# Nanobody design against a Verrucomicrobiaceae RelE/ParE family toxin

The target was a type II toxin-antitoxin system RelE/ParE family toxin from Verrucomicrobiaceae.

Target sequence: MNEIVVLAGADTDMLRKFAELDEHSPEVADRFERDLHEALELISRHPQIGFGHLYPPYRKWSLRGWNMAIFYQPSGSRCFIHAVLDMRQAPEALQAILQARTHP

Starting nanobody, numbered sequentially along the chain: QVQLQESGGGLVQAGGSLRLSCAASGTDLSTYVMGWYRQAPGKQREWVAGITRNGVAAYADFVKGRFTISRDNAKNTVFLQMNSLKPEDTAVYYCNRGFGGPGGGRIPWGKGTQVTVSS

Structure prediction before any mutation:
Amino acid sequence: MNEIVVLAGADTDMLRKFAELDEHSPEVADRFERDLHEALELISRHPQIGFGHLYPPYRKWSLRGWNMAIFYQPSGSRCFIHAVLDMRQAPEALQAILQARTHP
Amino acid sequence: QVQLQESGGGLVQAGGSLRLSCAASGTDLSTYVMGWYRQAPGKQREWVAGITRNGVAAYADFVKGRFTISRDNAKNTVFLQMNSLKPEDTAVYYCNRGFGGPGGGRIPWGKGTQVTVSS
């Protein structure tokens, strides 16, 4: 299993999304937290599971039901989580965020 | 052995202030997104506030700017400054990790600290 290393931008992404959902419904926010944790465990076990061609150099793993995706890079025995983004944004906005996240 | 110890609670009149502390032994809190939670009798534990490893904070809607979460990683401690307290803030307050960071999952809950706000 690869160690998951969550970078500062992704920490912020996850916390802000959790807070947004909790304002709507604490139950929904709790479900997001569980689904996010499960996805990170899956990436840890299977670092190559995400699609690698859409947003190079990142692999992308979708959080089904949340309109969100995890953007990460496997490197040796680690997976670096660079972003967790709302996919309803314009493609240019997503690419700008991801370009700013290339350095931890 | 990992332990969380909450302190700083007490009895306070409505409109008053309290500062809660969360200290840890057996683990390094600087590796976690940290949160404060509360539980009133007969209710489910609910999230109050969170803070990322680099200091970005978020709050539940009911906080309405009244509370401030902070952390001092050198002291392995997280704080909750509570101002303008209301009777509905009466609860036992707990700290724990949020999601993200290495390892996942919760660390064992502490005993919490009782906050009682009189009208």

All structures and binding outcomes here were computed, and none was measured in an experiment.

## CDR3 and the target's V6, E33 and H37

G100K, in the nanobody's CDR3, was predicted to diminish binding relative to the starting design, which served as the reference. The glycine had only grazed target V6. With the long, charged lysine, the nanobody could not be placed confidently, so no new contacts were available to explain the loss.

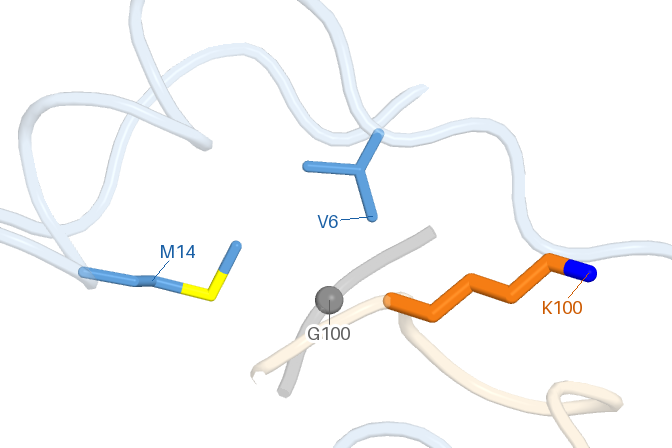
G100K laid onto the reference pose near target V6 and M14, with the old side chain gray, the new one orange and target residues blue. Here and below, any dashes link polar atoms that lie close in one sampled model; a bond that most other predictions lack is treated as absent in the text.

G104W, further along CDR3, was expected to hurt. A faint contact with target H37 gave way to an uncertain binding mode. The loop may have needed glycine's flexibility or lacked room for an indole ring.

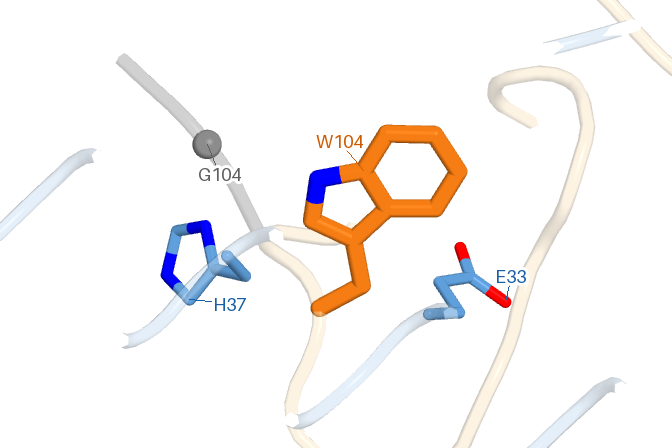
G104W laid onto the reference pose near target E33 and H37.

Combining L29F in CDR1 with G101F and R106L in CDR3 diminished predicted binding. Of the original residues, only G101 had reached the target, brushing V6. The more hydrophobic variant had no reliable pose, and no single replacement could be blamed.

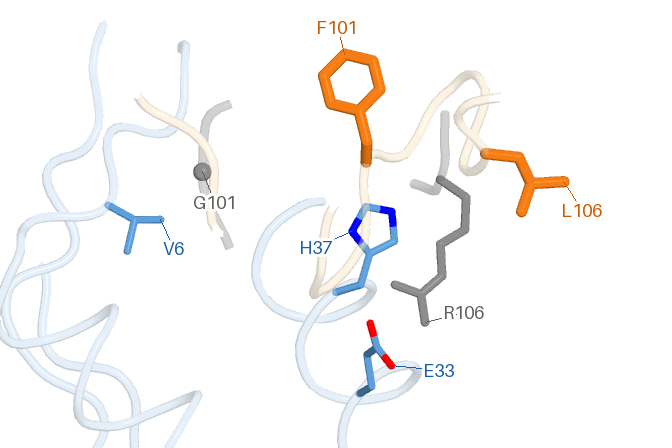
G101F and R106L laid onto the reference pose near target V6, E33 and H37.

G98Q was expected to hurt as well. This CDR3 glycine had lain at the edge of contact with target E33. Glutamine can donate hydrogen bonds to a carboxylate, but no dependable complex emerged to show one.

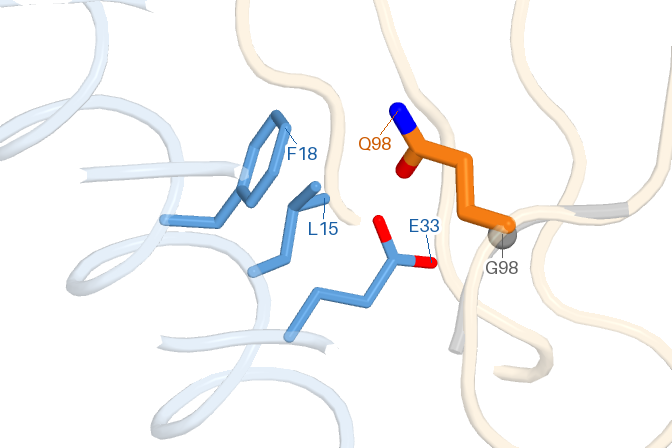
G98Q laid onto the reference pose near target L15, F18 and E33.

R106P was predicted to boost binding and became the reference. Neither arginine nor proline held a steady contact with the target, but the pose shifted and the nanobody's F99 gained packing against target F32. Proline restricts the backbone, so it may have helped indirectly by shaping CDR3.

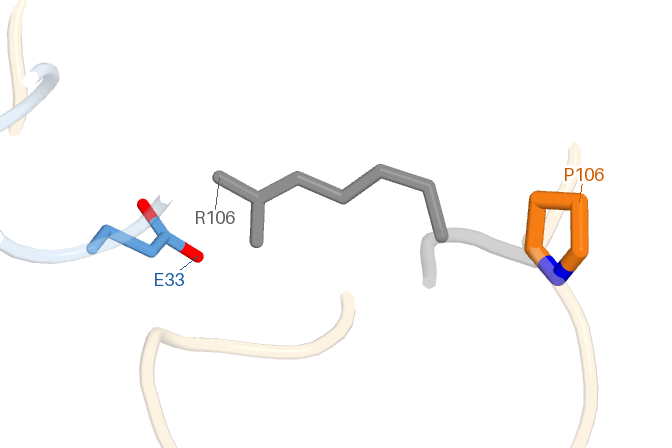
R106P near target E33.

## The CDRs around the target's D11–F18 helix

I51W and A58V in CDR2, together with F99I in CDR3, were expected to hurt badly. I51 had grazed target L15, A58 had packed against it, and F99 had nestled among target M14, F18, F32, E33 and L36. The variant could not be docked with confidence. Losing an aromatic ring from that largely hydrophobic patch was a plausible cause, though the replacements were not separated.

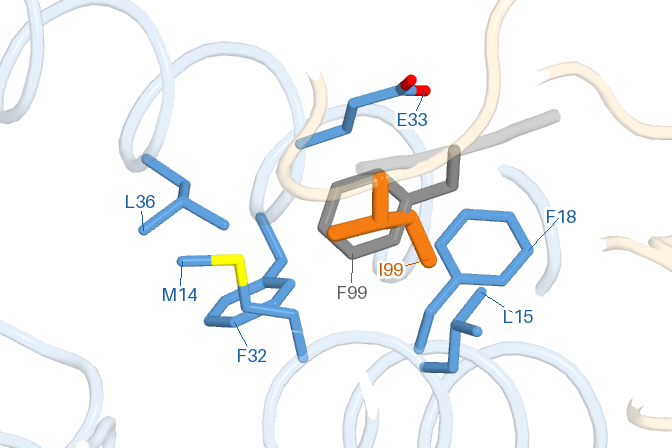
F99I among target M14, L15, F18, F32, E33 and L36.

Y32D, in CDR1, was predicted to diminish binding sharply. The tyrosine had made no lasting contact with the target, so the contacts did not explain why the pose became uncertain with aspartate.

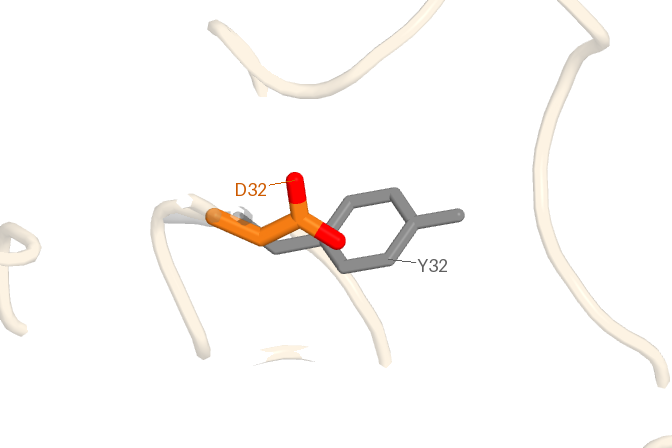
Y32D laid onto the reference pose, with no target residue close enough to draw.

L29I was also expected to do substantial harm. L29 had no stable target contact either, yet its isomer left the complex poorly defined. Branching closer to the backbone may have disturbed the packing of CDR1, which might also have been sensitive to the earlier phenylalanine.

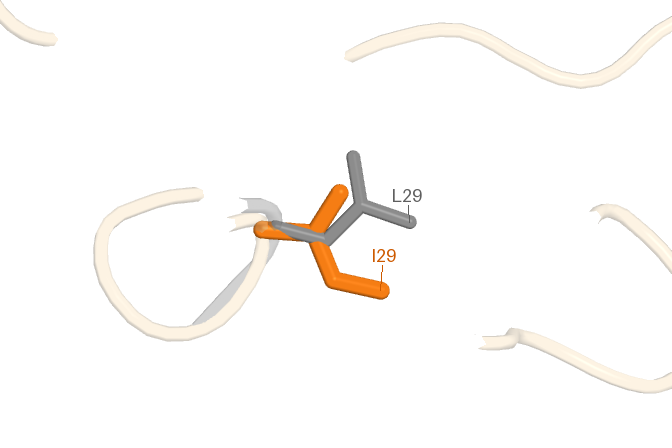
L29I laid onto the reference pose, with no target residue close enough to draw.

With V33R, predicted binding diminished greatly. The CDR1 valine had lightly touched target D11, an acid with which arginine could in principle pair. No trustworthy pose resulted, suggesting that fit mattered more here than complementary charge.

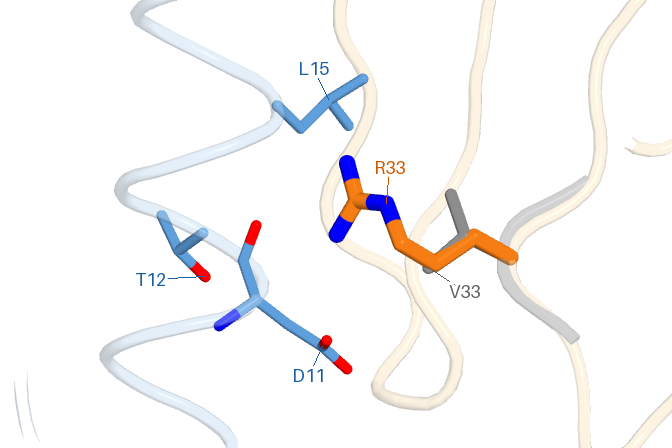
V33R laid onto the reference pose near target D11, T12 and L15.

T52Y, in CDR2, was expected to hurt severely. Threonine had packed against target D11 and L15, a helical turn apart, whereas the tyrosine variant found no convincing placement. The ring was probably too large for a position so close to the helix.

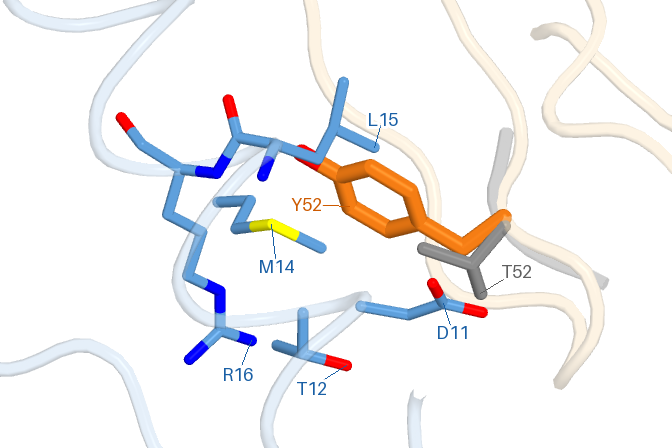
T52Y laid onto the reference pose near target D11, T12, M14, L15 and R16.

Y32D combined with G98V and G101P was predicted to boost binding greatly, and all three were carried into the new reference. Position 98, which had lacked a steady contact, now packed a valine against target F18, a better chemical match than the earlier glutamine would have been. Position 101 moved from grazing target V6, D11 and M14 to grazing H37 and E41. The backbone of the nanobody's G100 gained hydrogen bonds to target E33 and H37, and its V33 gained packing on target L15.

D32 made no steady contact. Since Y32D alone had been expected to hurt badly, the CDR3 replacements probably drove the gain, perhaps by reshaping the loop, but neither was isolated.

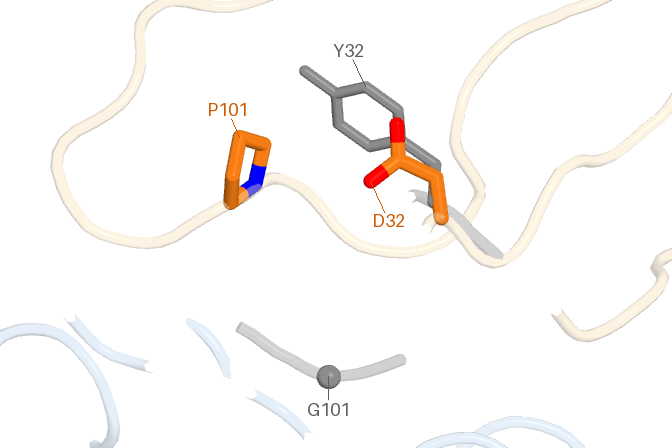
G101P and Y32D with the old nanobody laid onto the new pose, and no target residue close enough to draw.

A variant with G50I and V56W in CDR2 and V98W in CDR3 was expected to hurt considerably. G50 had skimmed target L15, while V56 had rested on T12 and V98 on F18. Enlarging all three left no credible pose, possibly by crowding the helix that bears those target residues.

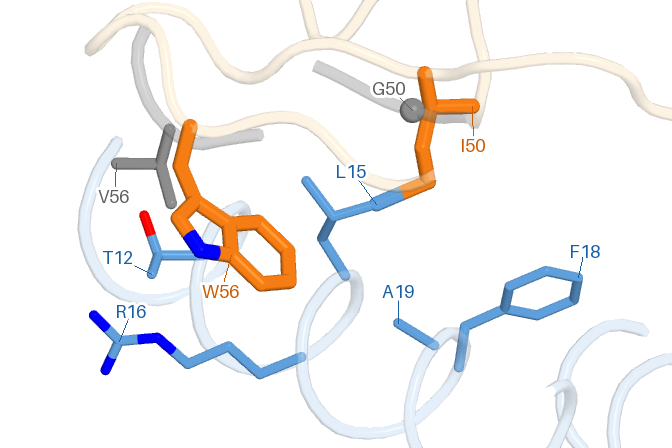
V56W and G50I near target T12, L15, R16, F18 and A19.

V56L, F99A and G100W together were predicted to diminish binding steeply. V56 had packed on target T12, F99 on M14, L15, F18, E33 and L36, and the G100 backbone had bonded to E33 and H37. The variant's placement was unreliable. As with the group containing F99I, removing the phenyl ring was a likely but unproven cause.

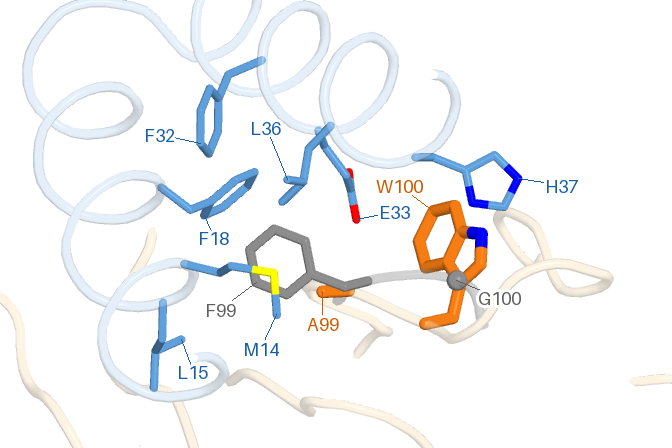
F99A and G100W near target M14, L15, F18, F32, E33, L36 and H37.

## CDR3 and CDR2 at the target's I4–V6 strand and nearby helices

P101L was expected to help, and it was kept in the reference. Proline had only brushed target H37 and E41, whereas leucine packed against V6 on the target's strand. The nanobody's P102 gained packing on target E41, while its G103 lost a backbone hydrogen bond to that residue. The new hydrophobic contact apparently outweighed the lost bond.

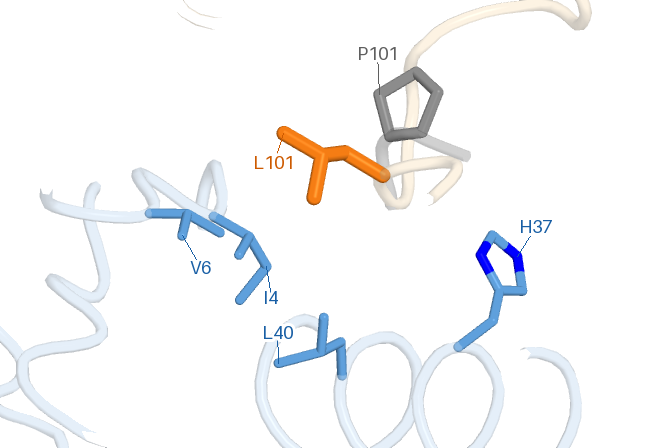
P101L near target I4, V6, H37 and L40.

A58V alone left predicted binding about the same and was not kept. Valine packed on target L15 as alanine had. The nanobody's V33 lost packing on target D11, and its R53 traded a hydrogen bond to the V6 backbone and packing on L7 for other contacts with V6 and D11. This tolerance pointed toward I51W or F99I as the cause of the earlier loss, although the reference had since changed.

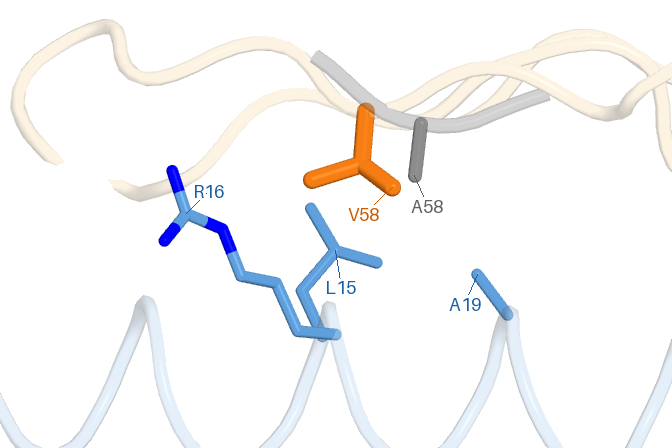
A58V near target L15, R16 and A19.

R53M, in CDR2, was expected to make little difference, and arginine stayed. It had formed a salt bridge with target D11, hydrogen-bonded to the V6 backbone and packed on L7 and A8. Methionine simply packed on A8 and D11. Elsewhere, the nanobody's F99 gained target F32 and its V56 lost target T12. The salt bridge may have added little, since water competes for exposed charges.

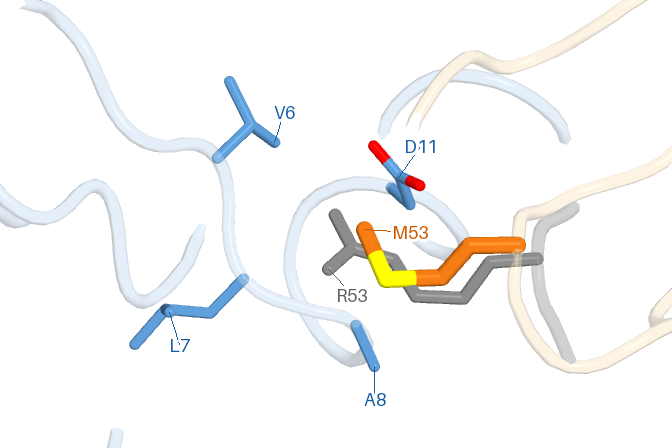
R53M near target V6, L7, A8 and D11.

P102L was predicted to diminish binding. Proline had packed on target I4, L40 and E41, while leucine packed on M14 and L40. The nanobody's L101 switched from target V6 to H37, G100 lost its backbone bond to H37, and R53 lost packing on L7. The rigid proline had probably held its CDR3 neighbors in position.

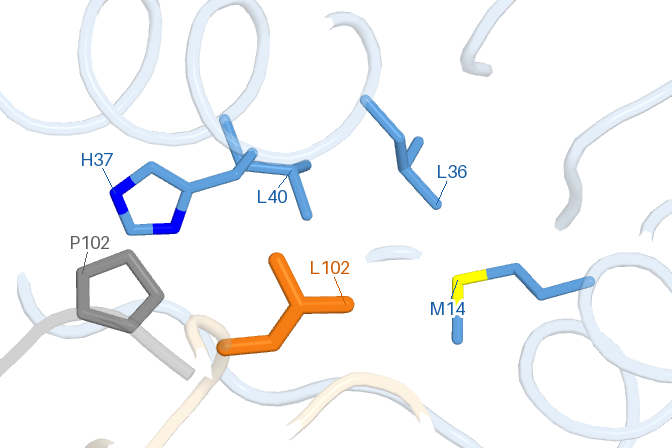
P102L near target M14, L36, H37 and L40, with the old nanobody laid onto the new pose.

G100N was expected neither to help nor to hurt, so the reference stood. The hydrogen bonds to target E33 and H37 persisted, as they came from the backbone. Glycine was thus replaceable here, though lysine, tried in the starting design, had fared worse.

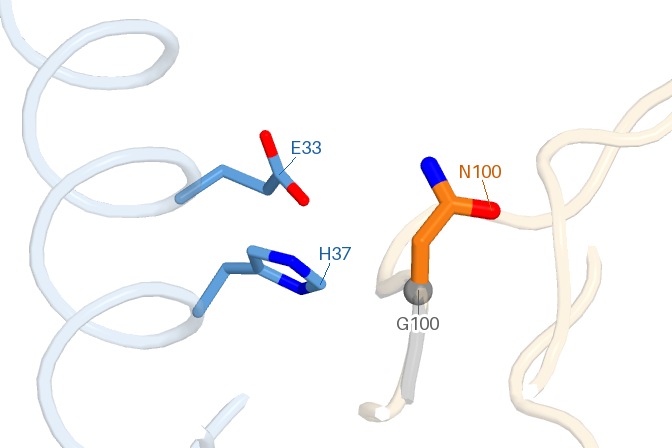
G100N near target E33 and H37.

R53L, N54M and G100S together had little effect on predicted binding and were not adopted. Leucine gave up arginine's contacts and formed a backbone hydrogen bond to target D11. M54 merely grazed target A8, as asparagine had. S100 kept the backbone bonds to target E33 and H37 and added packing on H37, while the nanobody's P102 gained target S44. The salt bridge again appeared dispensable.

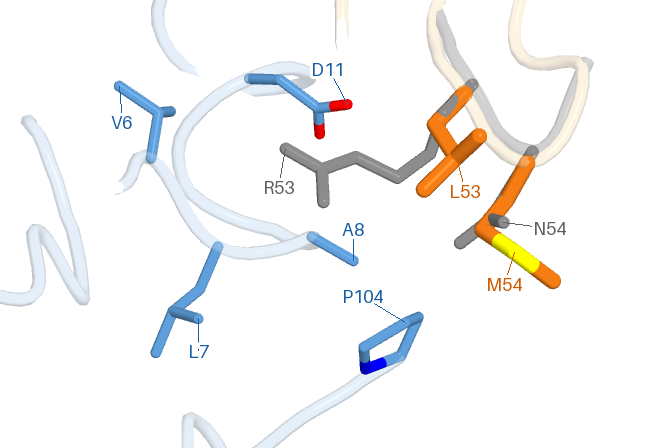
R53L and N54M near target V6, L7, A8, D11 and P104.

## The resulting interface

The best design was the variant that introduced P101L, differing from the start by Y32D, G98V, G101L and R106P. It had a confidently modelled interface and was predicted to bind far better than the starting nanobody.

Its sequence: QVQLQESGGGLVQAGGSLRLSCAASGTDLSTDVMGWYRQAPGKQREWVAGITRNGVAAYADFVKGRFTISRDNAKNTVFLQMNSLKPEDTAVYYCNRVFGLPGGGPIPWGKGTQVTVSS

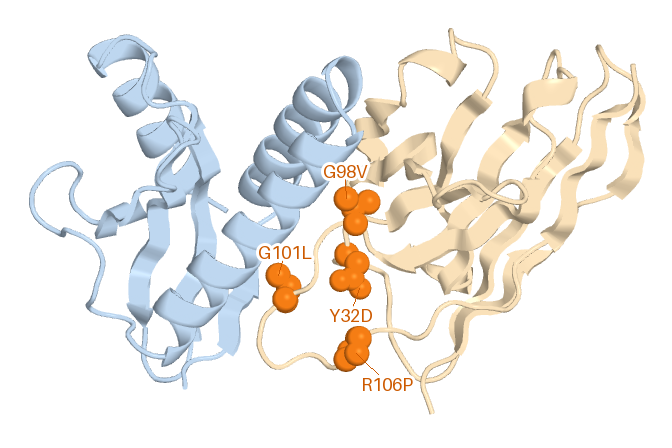
The whole complex, with the target pale blue, the nanobody pale orange and side chains that differ from the start as orange spheres.

The predictions favored a closely fitted, hydrophobic CDR3. Its F99 lay against target M14, L15, F18, E33 and L36, with V98 on target F18, L101 on V6, and P102 on I4, L40 and E41. Position 100 bonded to target E33 and H37 through its backbone and accepted glycine or a small polar residue. Proline was preferred to arginine at 106, despite making no steady contact.

Along the target's D11–L15 surface, the predictions favored compact nanobody residues: V33, T52, V56 and alanine or valine at 58. Position 53 accepted arginine or an aliphatic chain. In the framework, W47 covered target F18, A19 and D22, and D61 sat near the like-charged E23, but neither was varied.

The changes to avoid were bulky side chains at nanobody positions 33, 52 and 104, glutamine at 98, lysine at 100 and leucine at 102. Replacing F99 or L29 also looked unfavorable, although F99 was only changed in combination, and D32 was accepted only alongside the altered CDR3.